# Side Chains at an Interface: A Nanobody against a DUF3006 Domain-Containing Protein

The target is a DUF3006 domain-containing protein from Gammaproteobacteria.

Target sequence: MKFDMSIDDNYASFIDKESGEAVFVESFDNVDFEVRIGTVTDSQEAGIIRAKTSDELNTKLEEVFRKFKGK

Starting nanobody sequence, numbered straight along the chain like the target's: EVQLQASGGGLVQAGGSLRLSCAASGSIIGTYLMAWYRQSPGKERELVAKSGPFGTSYADSVKGRFTISNDAAKNTVDLQMNSLKPEDTAVYYCNAAPLGGSWRSSDPNSVWGQGTQVTVSS

The two are predicted to dock like this:
Amino acid sequence: MKFDMSIDDNYASFIDKESGEAVFVESFDNVDFEVRIGTVTDSQEAGIIRAKTSDELNTKLEEVFRKFKGK
Amino acid sequence: EVQLQASGGGLVQAGGSLRLSCAASGSIIGTYLMAWYRQSPGKERELVAKSGPFGTSYADSVKGRFTISNDAAKNTVDLQMNSLKPEDTAVYYCNAAPLGGSWRSSDPNSVWGQGTQVTVSS
């Protein structure tokens, strides 16, 4: 799964069509990004990412997703 | 295809209330994540409230004063705004995002309504 969220986005979804895995990201202040991981219908909180750039945000999203899947 | 129209804006005194509605041309309830944004002069558009699979959430500046809700009778997503302040003055926009696909709020395929002006006088 590739993450290409902009630091200016207030919310995003990333869906893997083959596995049905989904990552949802929400932010009101564009500094703290709340992450949920699971499926479209059944997701759970996976933490909050703090990021100042899109590269930092997407790198941390990859890390959070990898940890959620158990590597 | 879903099209959105925001309405219900107007001029109101501080402390007053307004109810905004986001009407859809098709069924939006349970199919889309719905959001309200606002833009004040000289500022960037900011997320105010959203409703979707995670429930509802609000910007800190409006918590306890604004409520996003569905109105099944009218097929709208409404924003009830209470205890209005002059700083709430803005053009308010509604937005819809499909729940079953990958997208971002900056995505060119995002569905946006026309804005409705809210002006709060002191």

Every structure and every outcome described here is computed by a model; none has been measured in an experiment.

## Histidine in place of Arg104

The first candidate puts histidine in place of Arg104, in the binder's CDR3. Binding with this mutation is predicted to hold, with no clear difference from the starting design, which remains the running best. Arg104 forms a salt bridge with the target's Asp4, bonds to that residue's backbone, and rests against Asp9 and Phe14. His104 still hydrogen-bonds to Asp4 and adds a bond to Asp9, while Ser102 loses its bond to Ile15 and Trp103 one of its bonds to Ser13. Histidine is polar too, which may be why it can stand in beside these acids.

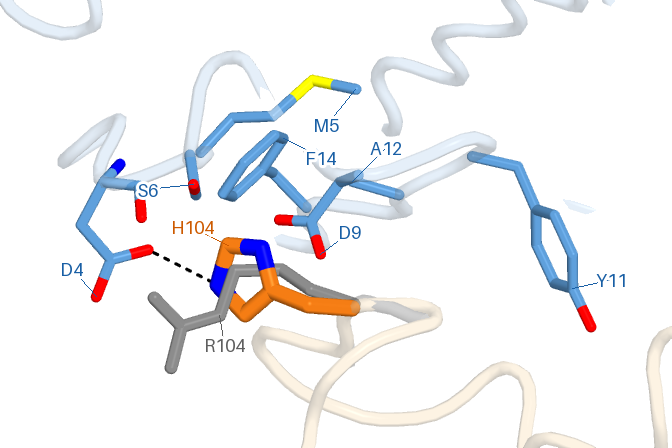
Histidine in place of Arg104, with the new side chain in orange, the old one in gray, and the target's Asp4, Asp9 and Phe14 among the residues in blue. These views use one predicted model apiece and draw its polar contacts as dashes; only those that persist from model to model count as bonds in the text.

## Leucine in place of Ser57, threonine in place of Ser106

This candidate puts leucine in place of Ser57, in CDR2, and threonine in place of Ser106, in CDR3. In the double variant, the bond with the target is predicted to be weaker than in the running best, which stays unchanged. Ser57 sits against the target's Phe28, and Ser106 hydrogen-bonds to Asp9 through both its backbone and its side chain. The model gives no reliable placement for the variant, so its new contacts cannot be read. Both mutations add bulk, and crowding is a possible cause.

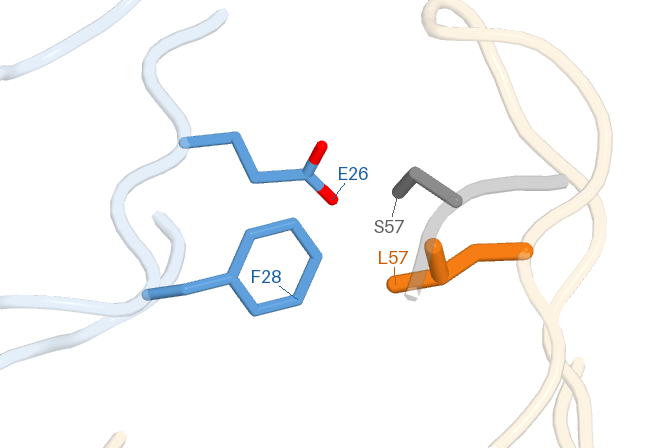
Leucine in place of Ser57, near the target's Glu26 and Phe28.

## Glutamine in place of Asn95, glycine in place of Ser102

Here glutamine takes the place of Asn95 and glycine that of Ser102, both in CDR3. Following the two mutations, the complex with the target is predicted to be about equally stable, and the running best is kept. Asn95 has no steady contact, whereas Gln95 hydrogen-bonds to the target's Tyr11. The side chain of Ser102 bonds to the backbone of Ile15; glycine has no side chain to do so and lies only loosely near Ser13 and Ile15. Lys50 also gains contact with Tyr11. The gains and the loss may offset each other.

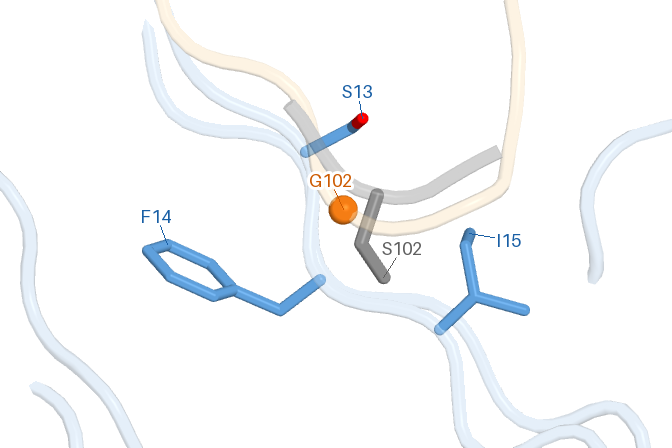
Glycine in place of Ser102, near the target's Ser13, Phe14 and Ile15.

## Valine in place of Pro53, tryptophan in place of Phe54

Two neighbors in CDR2 change together: valine replaces Pro53 and tryptophan replaces Phe54. Binding with this pair is predicted to hold at about the same level, so neither mutation is carried forward. Pro53 has no steady contact, and Val53 meets the target's Val40 only lightly. Phe54 lies against Phe24 and Arg36; Trp54 keeps Arg36 but loses Phe24. The larger aromatic ring may make up for that lost contact.

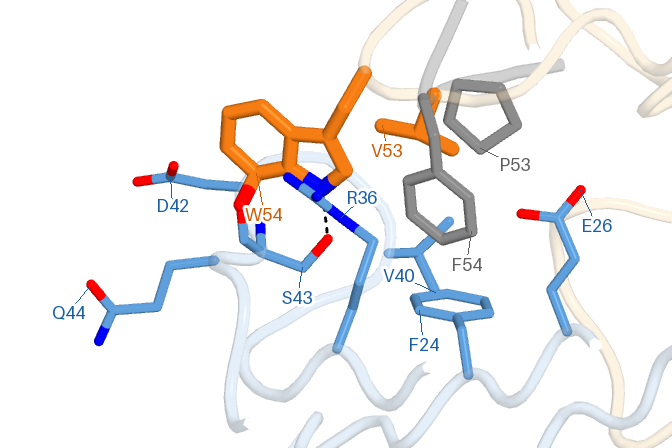
Valine in place of Pro53 and tryptophan in place of Phe54, near the target's Phe24, Arg36 and Val40.

## Aspartate in place of Ser105

Aspartate now replaces Ser105, in CDR3. In the Asp105 variant, the bond with the target is predicted to be about as strong as in the running best, which does not change. Ser105 pairs backbone to backbone with the target's Tyr11, touches its side chain, and bonds to the backbone of Asn10. Asp105 keeps all of this, adds a bond to the backbone of Tyr11, and also meets Asp9 and Asn10. Its negative charge beside the acidic Asp9 may cancel the gain.

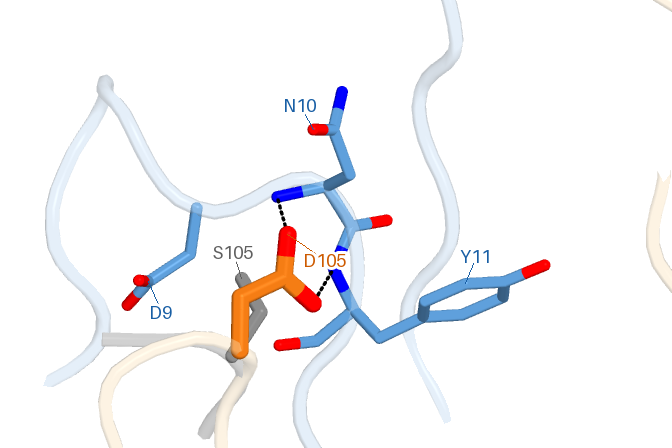
Aspartate in place of Ser105, near the target's Asp9, Asn10 and Tyr11.

## Methionine in place of Ala35, serine in place of Leu99

Methionine replaces Ala35, in CDR1, and serine replaces Leu99, in CDR3. Following these mutations, the complex with the target is predicted to be about equally stable, and the running best stands. Ala35 has no steady contact, and Met35 only grazes the target's Tyr11. Leu99 meets Val40 lightly; Ser99 is just as loosely placed near Ile15 and Val40. With so little contact before or after, a small effect is unsurprising.

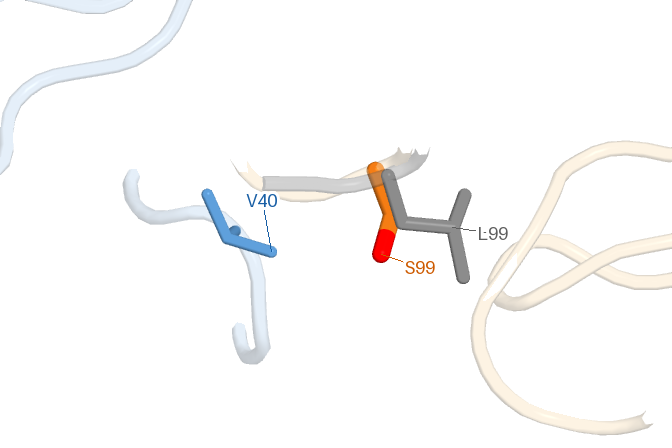
Serine in place of Leu99, near the target's Val40.

## Alanine in place of Ser102, isoleucine in place of Arg104

Alanine replaces Ser102 and isoleucine replaces Arg104, both in CDR3. Binding with this pair is predicted to worsen, and neither mutation is kept. Ser102 bonds to the backbone of the target's Ile15, while Arg104 forms the salt bridge with Asp4 and touches Asp9 and Phe14. The variant's own pose is too uncertain to show what replaces these contacts. An oily isoleucine is likely a poor match for two acids, though the pair does not separate its effect from alanine's.

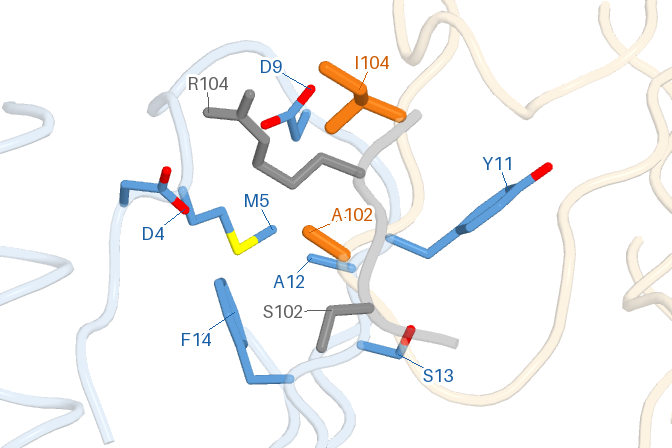
Alanine in place of Ser102 and isoleucine in place of Arg104, laid onto the earlier design's pose near the target's Asp4, Asp9 and Ser13.

## Valine in place of Tyr58

Valine takes the place of Tyr58, in CDR2. In the Val58 variant, the bond with the target is predicted to be about as strong as in the running best, which is retained. Tyr58 only brushes the target's Phe28, and Val58 does the same. The side chain here probably contributes little to the interface.

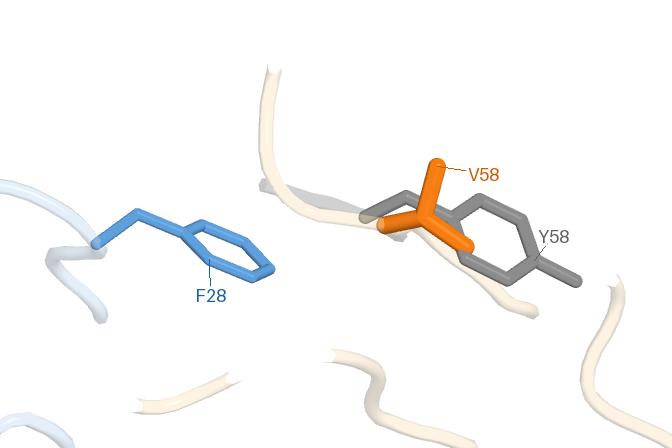
Valine in place of Tyr58, near the target's Phe28.

## Alanine in place of Gly101, asparagine in place of Ser102

Alanine replaces Gly101 and asparagine replaces Ser102, side by side in CDR3. Following the two mutations, the complex with the target is predicted to be more stable, and the new running best carries both Ala101 and Asn102. The listed contacts do not explain the gain. Residue 101 bonds to the target's Ser13 through its backbone before and after, and the side chain of residue 102 bonds to the backbone of Ile15 in both designs. Asparagine is polar like serine, which fits the bond being kept.

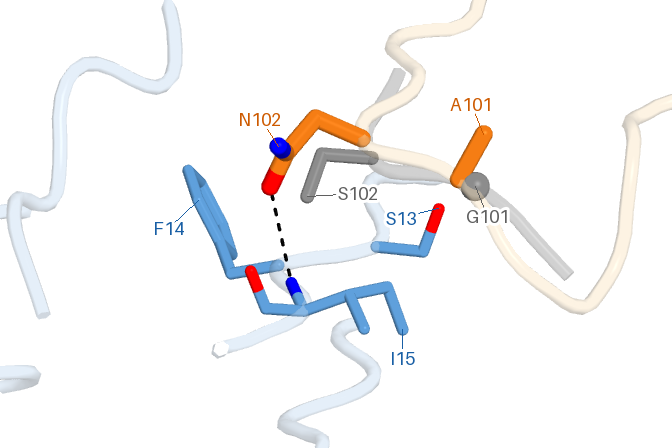
Alanine in place of Gly101 and asparagine in place of Ser102, near the target's Ser13, Phe14 and Ile15.

## Isoleucine in place of Leu33, glycine in place of Arg104

Isoleucine replaces Leu33, in CDR1, and glycine replaces Arg104, in CDR3. Binding with this pair is predicted to hold at about the same level, and the running best keeps Leu33 and Arg104. Ile33 lies against the target's Tyr11 just as Leu33 does. Gly104 gives up the salt bridge and bond to Asp4 and sits loosely by Asp9 and Tyr11. Trp103 loses a bond to Ser13, but Tyr37 gains one to Asn10 and Asn102 now meets Phe14. These new contacts may compensate.

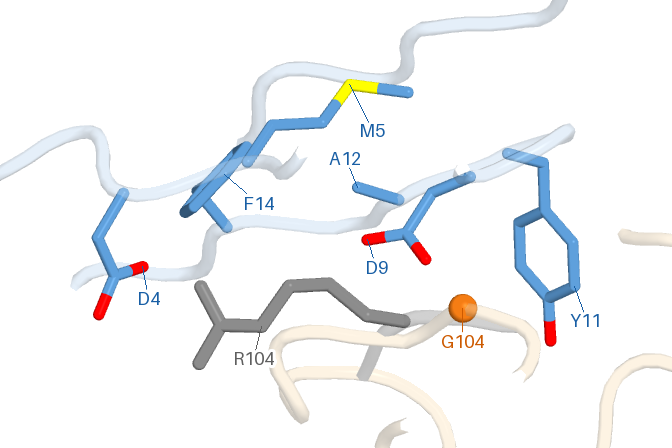
Glycine in place of Arg104, near the target's Asp4, Asp9 and Tyr11.

## Tryptophan in place of Phe54

Tryptophan again replaces Phe54 in CDR2, this time with Pro53 left in place and with Ala101 and Asn102 present. In the Trp54 variant, the bond with the target is predicted to be stronger than in the running best, so Trp54 is carried forward. Phe54 rests on the target's Phe24 and Arg36, and Trp54 keeps both. Its larger aromatic surface is a likely source of the gain.

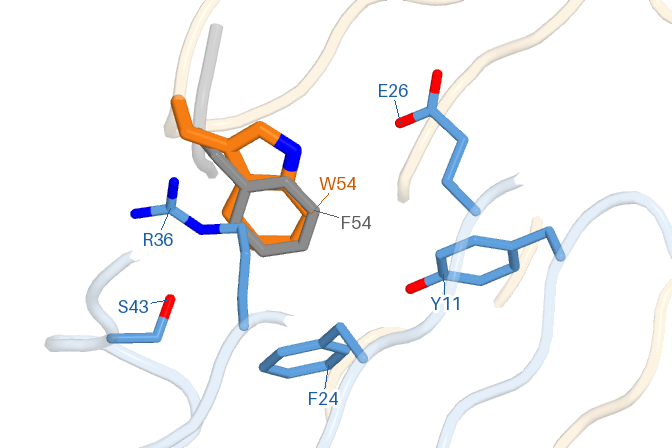
Tryptophan in place of Phe54, near the target's Phe24, Glu26 and Arg36.

## Valine in place of Arg104

Valine replaces Arg104 in CDR3, as a single mutation. Following it, the complex with the target is predicted to be less stable, and Arg104 stays in the running best. Arg104 forms a salt bridge with the target's Asp4 and lies against Asp9 and Phe14. Val104 touches Asp9 and Ala12 and has no charge to offer Asp4. An oily side chain next to acids is the likely problem.

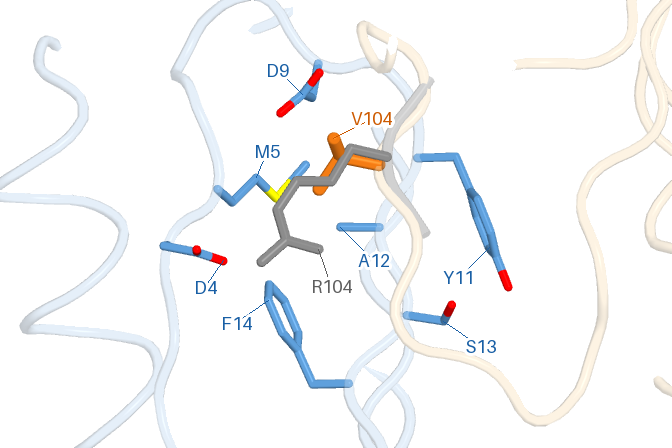
Valine in place of Arg104, near the target's Asp4, Asp9 and Ala12.

## Methionine in place of Ala59, glutamate in place of Leu99

Methionine replaces Ala59, in CDR2, and glutamate replaces Leu99, in CDR3. Binding with this pair is predicted to worsen, and the running best is unchanged. Met59 stays against the target's Phe28, as Ala59 does. Leu99 loosely meets Tyr11, Ile15, Phe24 and Val40, whereas Glu99 has no steady contact, although Tyr32 gains Val40. A charged side chain suits such an oily patch poorly, but methionine's share remains unknown.

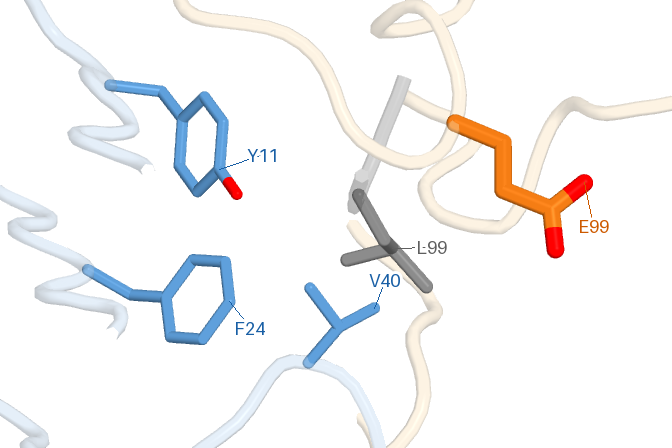
Glutamate in place of Leu99, near the target's Tyr11, Phe24 and Val40.

## Tryptophan in place of Ser57, lysine in place of Ser105

Tryptophan replaces Ser57, in CDR2, and lysine replaces Ser105, in CDR3. In the double variant, the bond with the target is predicted to be far weaker than in the running best, which keeps both serines. Ser57 hydrogen-bonds to the target's Glu26 and touches Phe28; Trp57 keeps only Phe28. Lys105 reaches Asp8, Asp9 and Asn10 but loses every contact Ser105 has with Tyr11, including the backbone pairing. Tyr37 also loses Asn10, and Ala59 loses Phe28. The added bulk may be what disturbs these neighbors.

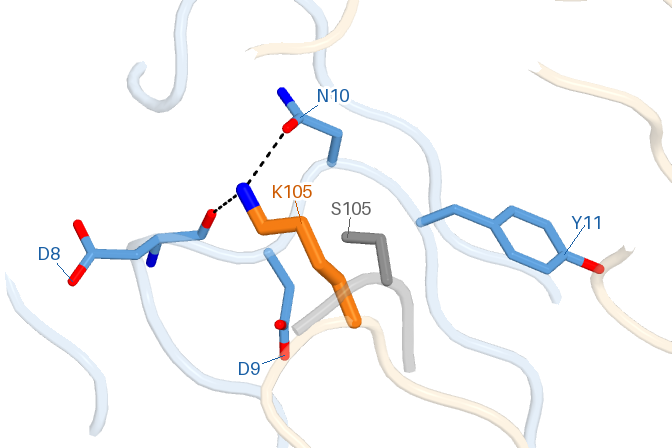
Lysine in place of Ser105, near the target's Asp8, Asp9, Asn10 and Tyr11.

## Serine in place of Thr31, tyrosine in place of Trp103

Serine replaces Thr31, in CDR1, and tyrosine replaces Trp103, in CDR3. Following the two mutations, the complex with the target is predicted to be far more stable, and the running best now includes Ser31 and Tyr103. Residue 31 has no steady contact in either design. Tyr103 keeps what Trp103 has: its place against the target's Tyr11, the backbone pairing with Ser13, and a further backbone bond to Ser13. The contacts therefore do not account for the large gain. Tyrosine's smaller aromatic ring may simply fit better.

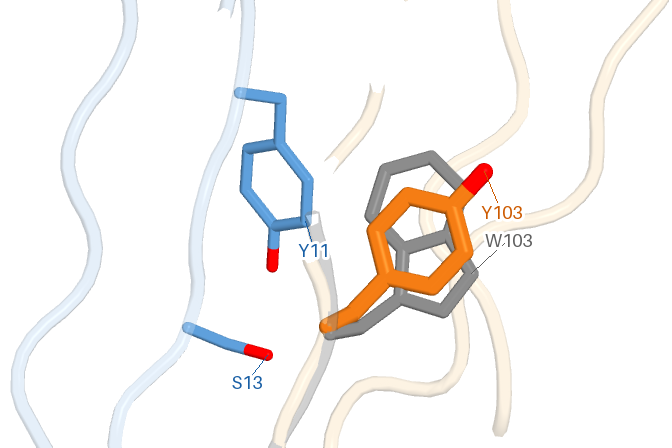
Tyrosine in place of Trp103, near the target's Tyr11 and Ser13.

## Asparagine in place of Tyr103, glutamine in place of Ser106

Asparagine replaces Tyr103 and glutamine replaces Ser106, both in CDR3. Binding with this pair is predicted to worsen sharply, so Tyr103 and Ser106 stay. Asn103 still touches the target's Tyr11 and keeps its backbone bonds to Ser13. Gln106 keeps the backbone bond to Asp9 but loses the side-chain bond there and the contact with Asp8. Asparagine also lacks an aromatic ring to set against Tyr11, a plausible part of the loss that this pair cannot isolate.

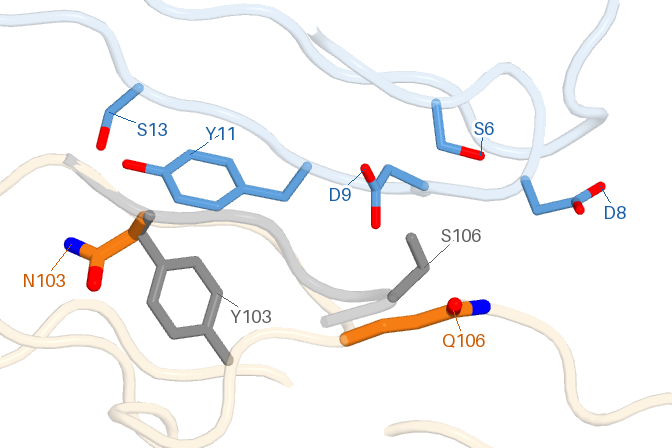
Asparagine in place of Tyr103 and glutamine in place of Ser106, near the target's Asp8, Asp9, Tyr11 and Ser13.

## Glycine in place of Ala101

Glycine replaces Ala101 in CDR3, restoring the starting residue while Asn102 remains. In the Gly101 variant, the bond with the target is predicted to be weaker than in the running best, which keeps Ala101. The backbone bond to the target's Ser13 is present either way, so the contacts do not explain the loss. Glycine is more flexible than alanine, and a looser loop may be the cost. The result singles out Ala101 as helpful in this design.

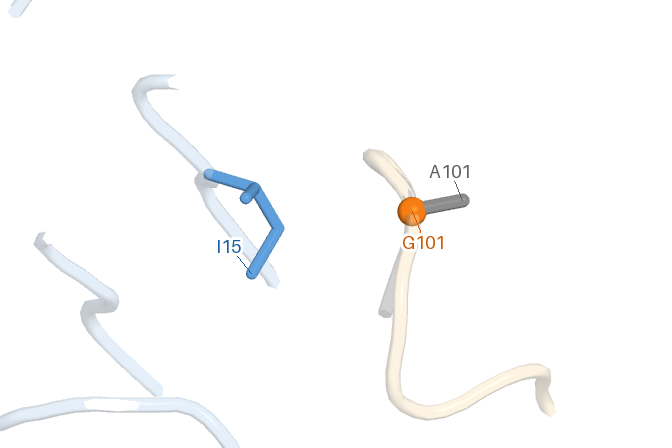
Glycine in place of Ala101, near the target's Ile15.

## Threonine in place of Trp54, valine in place of Ala59

Threonine replaces Trp54 and valine replaces Ala59, both in CDR2. Following these mutations, the complex with the target is predicted to be far less stable, and neither is kept. Trp54 covers the target's Phe24, Glu26 and Arg36; Thr54 reaches only Arg36. Val59 remains against Phe28, though Lys50 loses its contact there. The missing aromatic surface at position 54 is the likelier cause, but the valine is not tested alone.

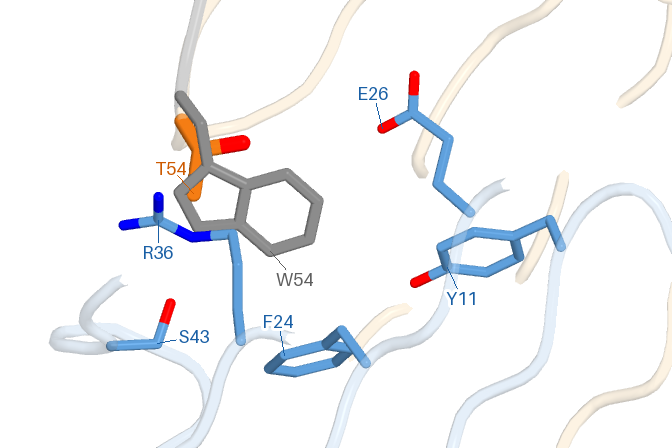
Threonine in place of Trp54, near the target's Phe24, Glu26 and Arg36.

## Asparagine in place of Lys50, aspartate in place of Ser105

Asparagine replaces Lys50, in CDR2, and aspartate replaces Ser105, in CDR3. Binding with this pair is predicted to improve, and both mutations join the running best. Lys50 forms a salt bridge with the target's Glu26 and touches Phe28; Asn50 keeps a hydrogen bond to Glu26. Asp105 retains the backbone pairing with Tyr11 and the bond to the backbone of Asn10, despite sitting near the like-charged Asp9. Ser57 gains a bond to Glu26, and Arg104 one to the backbone of Asp4. These new bonds may help, but the pair does not show which mutation matters more.

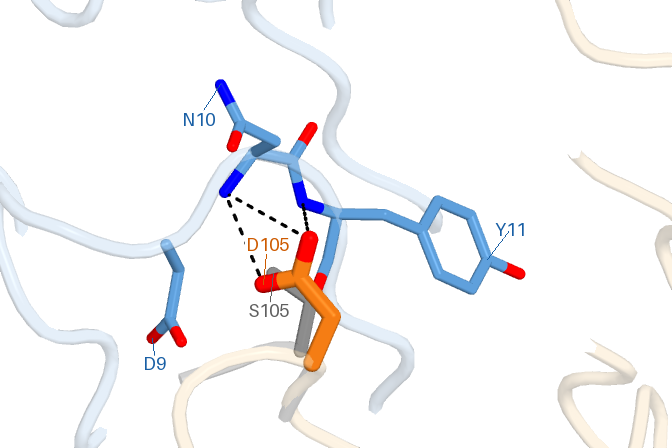
Aspartate in place of Ser105, near the target's Asp9, Asn10 and Tyr11.

## The final design

The last running best is the overall best, and its binding is predicted to be far stronger than the starting design's. It carries Ser31, Asn50, Trp54, Ala101, Asn102, Tyr103 and Asp105.

Final nanobody sequence: EVQLQASGGGLVQAGGSLRLSCAASGSIIGSYLMAWYRQSPGKERELVANSGPWGTSYADSVKGRFTISNDAAKNTVDLQMNSLKPEDTAVYYCNAAPLGANYRDSDPNSVWGQGTQVTVSS

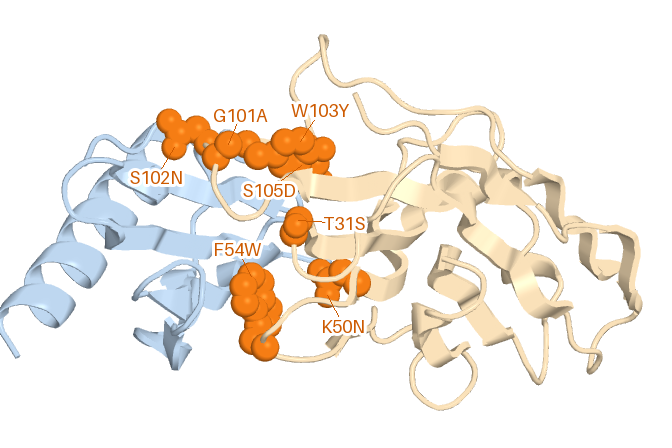
The whole final complex, with the target in pale blue, the binder in pale orange, and the side chains that differ from the start as orange spheres.

## What this target wants from a binder

The predictions favor a CDR3 that runs along the target's residues 9 to 15, held largely by backbone bonds. Within it, position 103 favors an aromatic side chain against Tyr11, with tyrosine apparently better than tryptophan, though it arrives with Ser31. Position 101 favors alanine over glycine. Position 102 suits a small polar side chain that can bond to the backbone of Ile15; asparagine is in the best design, but never tested alone.

Position 104 faces Asp4 and Asp9. Arginine serves well and histidine about equally, while valine is unfavorable; glycine's neutral result, obtained alongside another mutation, warns against treating the salt bridge as essential. Position 105 accepts serine or aspartate. At position 106, serine bonds to Asp9, and both replacements appear in weaker pairs.

In CDR2, position 54 favors a broad aromatic side chain over Phe24 and Arg36. Position 50 can use asparagine to bond to Glu26, and position 57 seems best left as a small serine between Glu26 and Phe28.

The features to avoid are oily side chains beside the acids at position 104 and, with less certainty, bulk at position 57, a charge at position 99, and the loss of the aromatic ring at position 54 or 103.